Tuning a minibinder against a Bacteroidota immunity protein

The starting design is a 65-residue minibinder that lays a helix and a neighbouring strand against its target, the Immunity MXAN-0049 protein domain-containing protein from Bacteroidota.

Target sequence: MDYKFDSTMNFTTIMLGHKKKQVRLQSEEIYDPFHVFPNLQNVIKNNVFYIDEGNVFYDFIGDQGPLRFVSDKFKKLLESNGVKGLSFIPIRIRGSKLQYFAFVEAQVDSICEYDSDGDRIYGTFQIDFTSWNGEEIFYLKDSGATVCSLRVKELIEKNGITNITFEDLDKY

Starting design: MELKLRRVRFLVKLEGEEPKLVDADQELAVDATDDAARRYSISAFERQLEKAGYDVVFVPVYKFL

This is the structural model for those sequences.
Amino acid sequence: MDYKFDSTMNFTTIMLGHKKKQVRLQSEEIYDPFHVFPNLQNVIKNNVFYIDEGNVFYDFIGDQGPLRFVSDKFKKLLESNGVKGLSFIPIRIRGSKLQYFAFVEAQVDSICEYDSDGDRIYGTFQIDFTSWNGEEIFYLKDSGATVCSLRVKELIEKNGITNITFEDLDKY
Amino acid sequence: MELKLRRVRFLVKLEGEEPKLVDADQELAVDATDDAARRYSISAFERQLEKAGYDVVFVPVYKFL
Repeated sequence: MDYKFDSTMNFTTIMLGHKKKQVRLQSEEIYDPFHVFPNLQNVIKNNVFYIDEGNVFYDFIGDQGPLRFVSDKFKKLLESNGVKGLSFIPIRIRGSKLQYFAFVEAQVDSICEYDSDGDRIYGTFQIDFTSWNGEEIFYLKDSGATVCSLRVKELIEKNGITNITFEDLDKY
Repeated sequence: MELKLRRVRFLVKLEGEEPKLVDADQELAVDATDDAARRYSISAFERQLEKAGYDVVFVPVYKFL
């Protein structure tokens, strides 16, 4: 056991960026956004999407809801560097030959502090490393946030992967 | 699915501005877990602000009211 790898401060949130004219996809089939995770395979069984808005295919894009998609370049960067925590699902995009992937995040438990009313205290989320299996990108349960290791952040920045926002976890 | 309005307090960070608390109603599934409702509310409110022309940085859920 090496507790140096077991520190929340080695992780940051990772979010869809806000680049202008970014493509937003729409699933051909209607899905339930409240129950889509972790069961994305039920939403994308046909794996067919169309371009709902925008015209620029950045490396990280989304739909009008909570679904997120990565370019082939981004997927390959993560895989070739041994980044654990995502399961990729190839999709088809009507009107484009580009290869994109939806993904399912591993879920890792969180710990947070609670006030006297039983509400979570903003900015106190920690990763519960007893549930962590070396994932370097995952959904931090109950936080609303996907997080990645600082190593993954550096890989993304060094390799010019587009349309990603990082923010300190203490903002959640 | 059955939807119900629920008041949600967000911490809204817009580009070039200090973060501020904003309360907004969200249509949430009555059977959603708090975790699912939180994750959905973040994505939905972010899109609402973007479509209204705001330069959004992040909008975490501060609390359900």

Along the binder's helix, Asp35 hydrogen bonds to target Tyr139, while Arg39, Arg47 and Glu50 form salt bridges with target Glu105, Glu53 and Arg24, respectively. Binder Met1, Leu28, Ala29, Ala32 and Tyr40 gather around Phe34 in a target loop. The binder's third strand runs past target Met15, Tyr172, Tyr122 and Asp119.

All structures and effects here come from computational prediction, and none is confirmed by experiment. Each mutant is made from, and compared with, the working design, meaning the best design so far.

Glu27Lys + Asp35Ile ranks far worse than the starting design. The mutant cannot be placed reliably on the target, so only the old contacts offer clues. Binder Glu27 merely grazes target Phe34, whereas Asp35 hydrogen bonds to target Tyr139 and the Asp142 backbone. An isoleucine side chain can make neither bond, a plausible cause, although the charge reversal at position 27 may contribute.

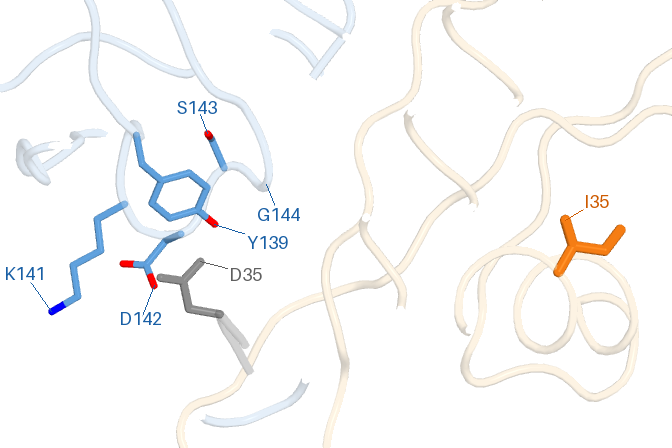
Asp35Ile laid onto the earlier pose near target Tyr139 and Asp142, with the old side chain gray, the new one orange and target residues blue. These views use one predicted model apiece and draw its polar contacts as dashes; the discussion ignores those that don't recur across predictions.

Ala29Pro + Ala36Glu leaves the ranking about unchanged. Proline rests against target Phe34 as alanine does, and Glu36 only brushes that loop. Binder Leu28 and Ala32 lose contact with the same ring while Leu3 gains it, suggesting that the packing rearranges without net benefit. The mutations are not kept.

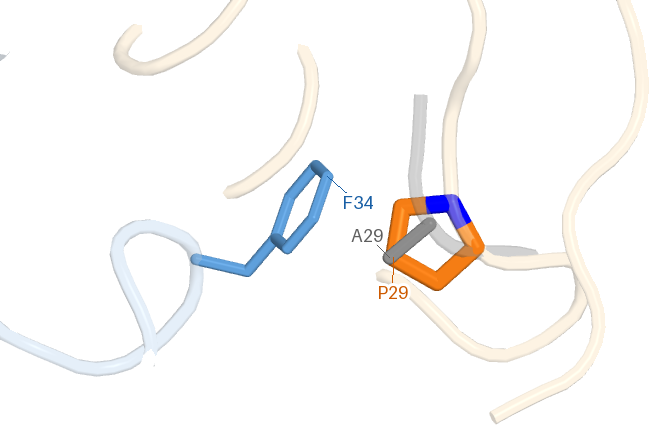
Ala29Pro beside target Phe34.

For Tyr40Phe + Val61Glu, the predicted effect is negative. Phenylalanine preserves the tyrosine's packing against target Pro33 and Phe34, and position 61 stays at the fringe of target Arg120. The mutant drops a hydroxyl and replaces a good strand-forming residue, but the contacts do not explain the decline.

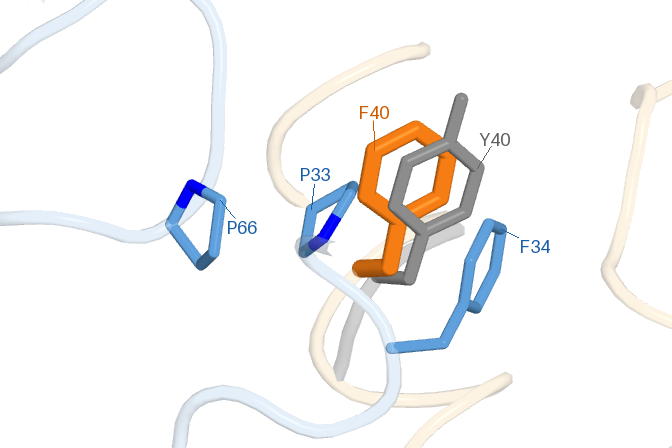
Tyr40Phe with target Pro33, Phe34 and Pro66.

Lys51Ala + Pro60Ile ranks worse. Alanine gives up the lysine's marginal contact with target Glu53 and Gln64, while isoleucine keeps target Tyr172 and also reaches Lys171. Elsewhere, the backbone of binder Val56 loses its hydrogen bond to target His18. Added packing may not repay a disturbance where the strand begins, though either mutation could be responsible.

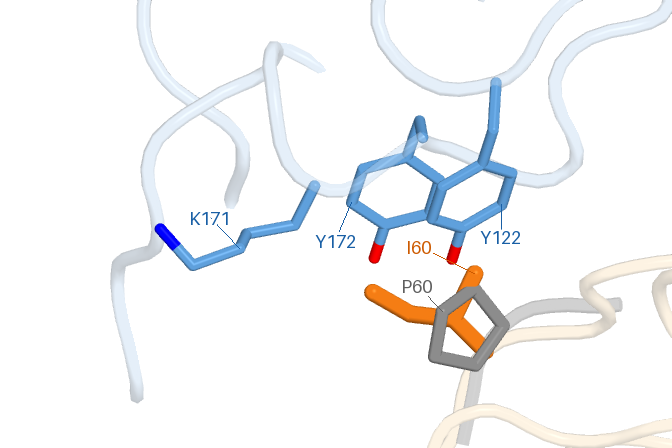
Pro60Ile among target Tyr122, Lys171 and Tyr172.

Arg38Met + Phe58Tyr has a positive predicted effect. Methionine forfeits the arginine's hydrogen bond to the backbone of target Asp142, but its flexible, uncharged chain lies along target Asp142, Ser143 and Gly144. Tyrosine retains the ring's contacts with target Met15 and Glu167 and adds a hydrogen bond to the target backbone at Lys171. Binder Glu46 also gains a salt bridge with target Arg68. The credit cannot be divided, and both mutations enter the working design.

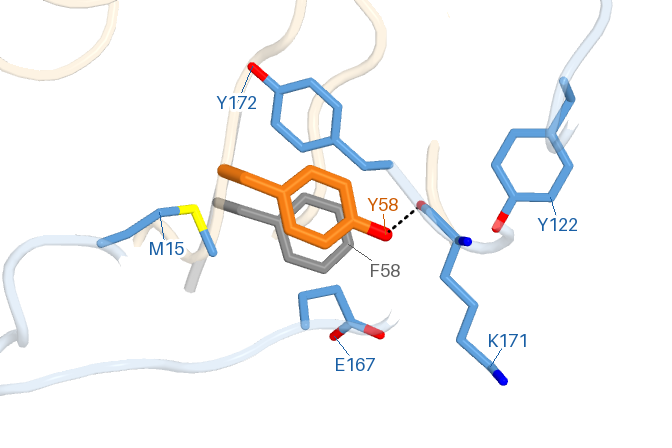
Phe58Tyr with target Met15, Glu167 and Lys171.

Tyr40Asp + Arg47Gln ranks far worse than this new working design, and no dependable pose emerges. Aspartate puts a small charged group where an aromatic ring covered target Pro33 and Phe34. Glutamine might still hydrogen bond to target Gln64, but cannot reproduce the arginine's salt bridge with target Glu53. Either loss could unseat the helix.

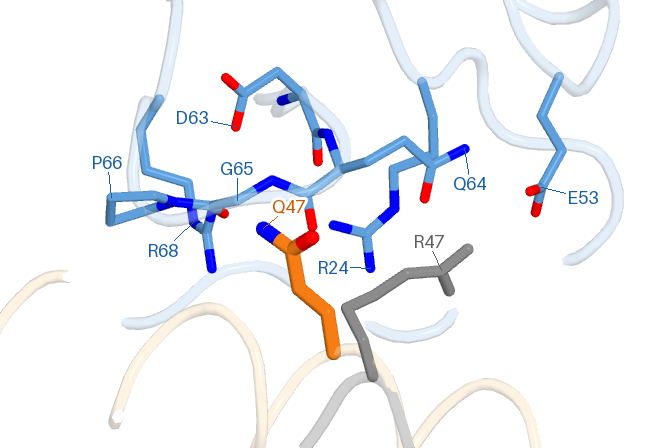
Arg47Gln laid onto the earlier pose, near target Arg24, Glu53 and Gln64.

With Glu46Met + Tyr58Pro, the predicted effect is strongly negative. Methionine loses the salt bridge to target Arg68 and only skims target His18. Proline still meets target Met15 but gives up the Glu167 contact and the bond to the Lys171 backbone. Lacking an amide hydrogen, proline at this site may also distort the binder's strand.

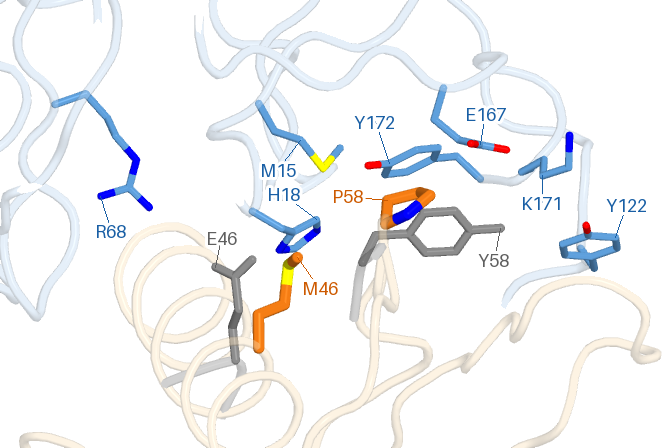
Tyr58Pro and Glu46Met with target Met15, His18, Arg68, Glu167 and Lys171.

Arg9Asn + Ser43Val ranks worse. In the working design, binder Arg9 pairs with target Asp119, whereas the shorter, neutral asparagine finds no lasting partner. Valine keeps the serine's contact with target Pro66 and adds Gly65, but the bridge from binder Glu46 to target Arg68 disappears. The lost charge pairs may outweigh the extra packing.

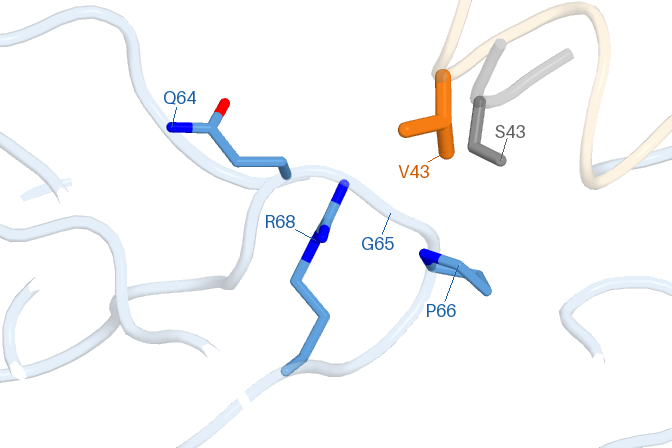
Ser43Val beside target Gly65, Pro66 and Arg68.

The predicted effect of Ala29Pro + Val57Glu is negative. Proline again sits against target Phe34, and position 57 has little target contact before or after. Binder Met1, Ala32 and Glu46 lose their links to target Asp32, Phe34 and Arg68, respectively. Since Ala29Pro appeared earlier in a neutral pair, suspicion falls on glutamate, a poorer strand former than valine, but this is an inference.

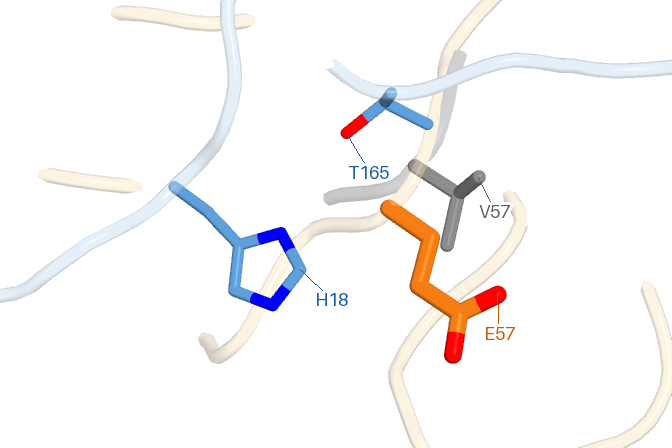
Val57Glu near target His18 and Thr165.

Leu28Phe + Arg39Tyr ranks far worse, with no trustworthy placement of the binder. Its Arg39 normally does two jobs, lying against target Phe37 and Tyr139 while pairing with target Glu105. Tyrosine offers a packing surface but no positive charge. A bulkier residue at position 28 could also crowd target Phe34.

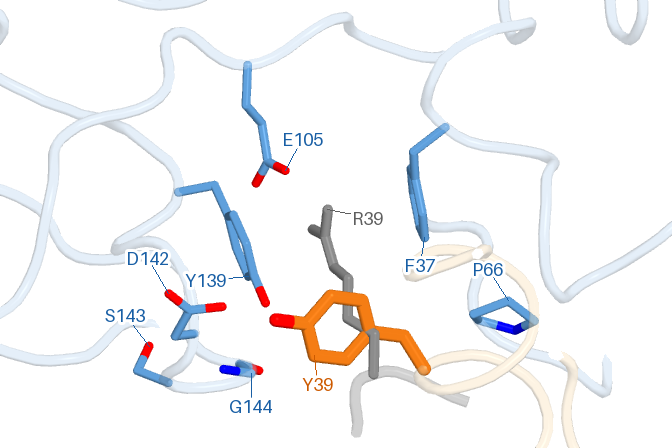
Arg39Tyr laid onto the earlier pose, among target Phe37, Glu105 and Tyr139.

Met1Ile + Ser43Gly has a negative predicted effect. Isoleucine keeps the methionine's contact with target Asp32 but misses Phe34. Glycine leaves target Pro66 without the serine's packing, and binder Glu46 loses its salt bridge. Both sites thus cover less of the target, and glycine may loosen the helix as well.

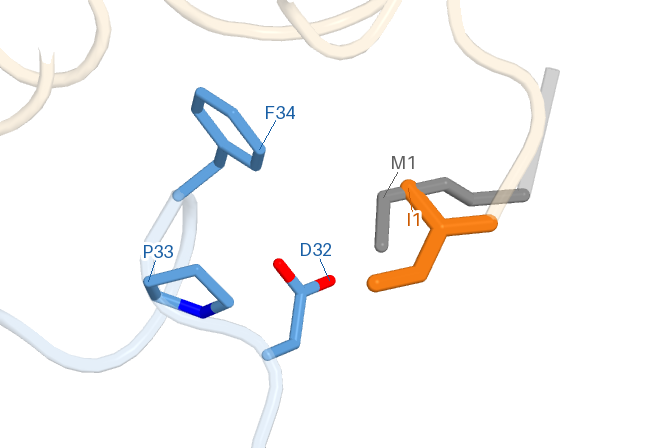
Met1Ile beside target Asp32, Pro33 and Phe34.

Pro60Lys + Tyr62Leu ranks better. Lysine keeps the proline's contact with target Tyr172, extends to target Tyr122 and forms a salt bridge with target Glu167. Its hydrocarbon stem suits the rings, and its charged tip suits the acid. Leucine retains the tyrosine's packing on target Tyr122 and its backbone pairing with target Arg120, adding another backbone hydrogen bond to that arginine and contact with target Asp119.

The backbone of binder Val61 now bonds to target Tyr122 too. This closer fit appears to outweigh the loss of the binder's Glu46 salt bridge and of Tyr58 packing on target Met15 and Glu167. Neither mutation is tested alone, and both join the working design.

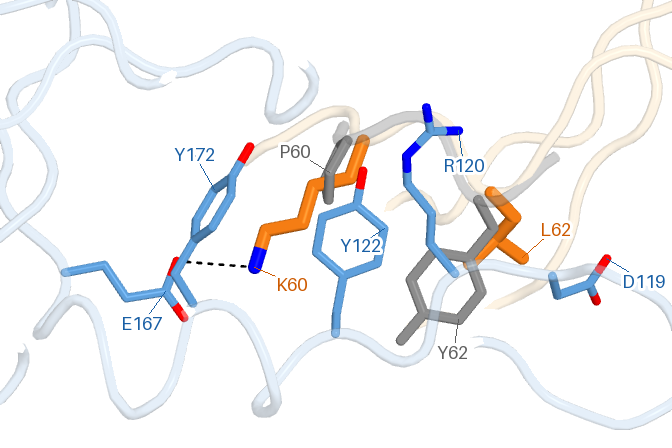
Pro60Lys and Tyr62Leu with target Asp119, Arg120, Tyr122, Glu167 and Tyr172.

For Asp35Ala + Glu46Asp, the predicted effect is large and negative. Alanine still touches target Tyr139 but loses the hydrogen bonds to it and to the target's Asp142 backbone. New bonds, including one from binder Asp46 to target His18, do not rescue the mutant. Both pairs that remove Asp35 fare very poorly, which suggests that its polar contacts matter despite the like charge of target Asp142 nearby.

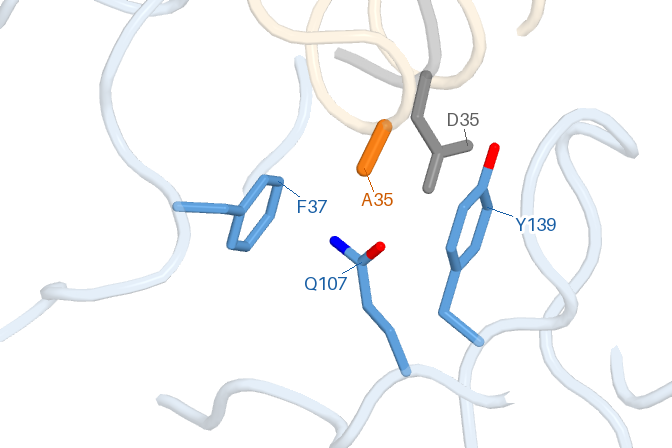
Asp35Ala, with the old binder laid onto the new pose, near target Phe37, Gln107 and Tyr139.

Arg39Asn + Lys60Met ranks far worse. Asparagine holds on to target Phe37 but no longer reaches Tyr139 or Glu105. Methionine packs against both target tyrosines, as lysine does, without the bridge to target Glu167. Backbone bonds from binder Val61 and Leu62 are lost too. Each site keeps some packing while losing its charge, pointing to the salt bridges as important.

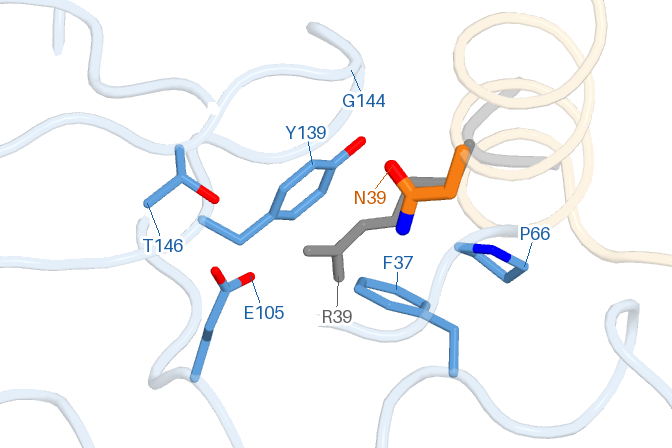
Arg39Asn with target Phe37, Glu105 and Tyr139.

The predicted effect of Glu27Leu + Ser43Asn is roughly neutral. Position 27 remains peripheral to target Phe34. Where serine now makes only glancing contact, asparagine hydrogen bonds to target Arg68 and the backbone of target Gln64 and Gly65. These bonds may only repay the cost of taking polar groups out of water. The working design stays as it is.

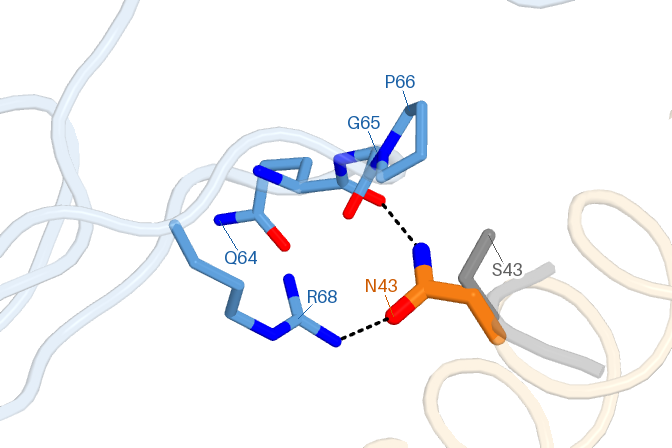
Ser43Asn beside target Gln64, Gly65 and Arg68.

Ala36Glu + Lys63His ranks worse. Glutamate keeps the alanine's contact with target Phe34 and adds His35. Histidine still rests on target Asp119, but this shorter, mostly neutral residue loses the lysine's salt bridge there and its bond to the target's Asp117 backbone. Binder Arg9 and Lys60 also lose their bridges. As Ala36Glu was tolerated in an earlier pair, Lys63His is the likelier cause.

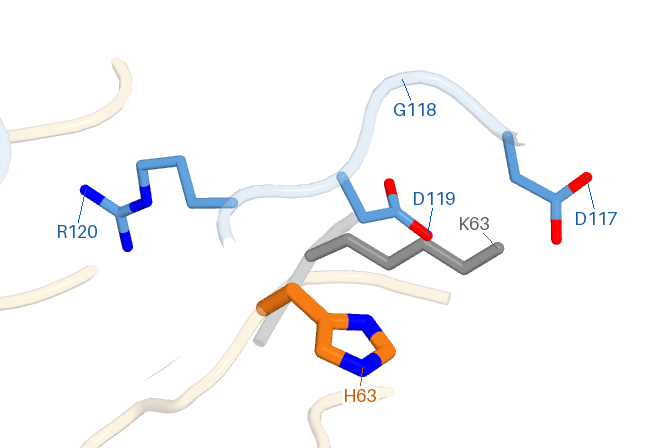
Lys63His near target Asp117, Gly118 and Asp119.

Lys60His + Leu62Ser has a negative predicted effect. Histidine retains only target Tyr172, giving up Tyr122 and the Glu167 salt bridge. Serine loses the leucine's packing and backbone bonds, and scarcely reaches target Arg120. Binder Tyr58 recovers its packing on target Met15 and Glu167, apparently too little to offset the loosening further along the strand.

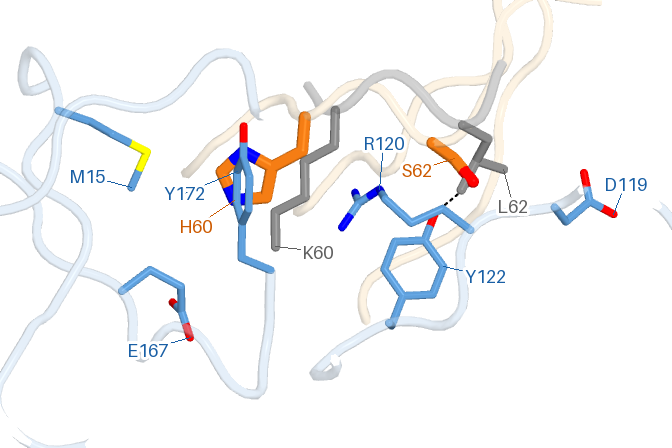
Lys60His and Leu62Ser with target Arg120, Tyr122, Glu167 and Tyr172.

The best design overall carries Arg38Met + Phe58Tyr + Pro60Lys + Tyr62Leu. It ranks better than the starting design, and its interface is predicted with confidence.

Final design: MELKLRRVRFLVKLEGEEPKLVDADQELAVDATDDAAMRYSISAFERQLEKAGYDVVYVKVLKFL

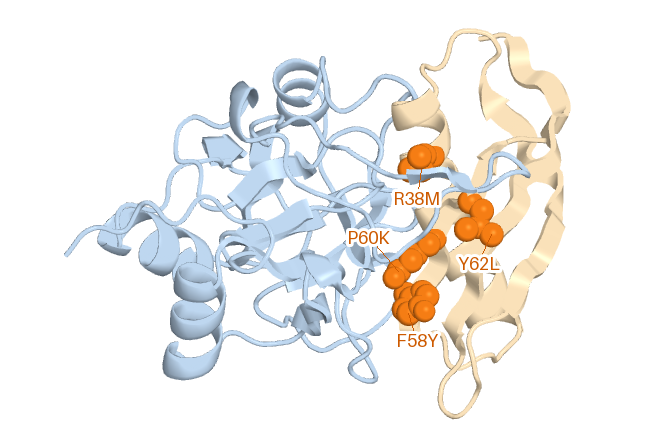
The final complex, with the target pale blue, the binder pale orange and the side chains that differ from the start as orange spheres.

Because the mutations come in pairs, the preferences of single positions remain inferences. On the binder's helix, the predictions favor aspartate at 35 to hydrogen bond with target Tyr139 and the Asp142 backbone, and arginines at 39 and 47 to pair with target Glu105 and Glu53. Methionine at 38 suits the target's Asp142 to Gly144 loop, while binder Tyr40 and Met1 help cover target Phe34.

On the third strand, they favor lysine at 60 to cross the target's tyrosines toward Glu167, leucine at 62 against target Tyr122, and lysine at 63, which joins binder Arg9 at target Asp119. Tyrosine at 58 belongs to a favorable pair, although its packing fades in the final design.

The changes to avoid are those that neutralize these charged anchors, strip the ring from position 40, or put proline at 58 or glutamate at 57 or 61. Extra contacts at position 43 bring no evident gain. Above all, the predictions favor long, positively charged side chains that reach the target's acids, supported by packing on its aromatic rings and hydrogen bonds to its loop backbones.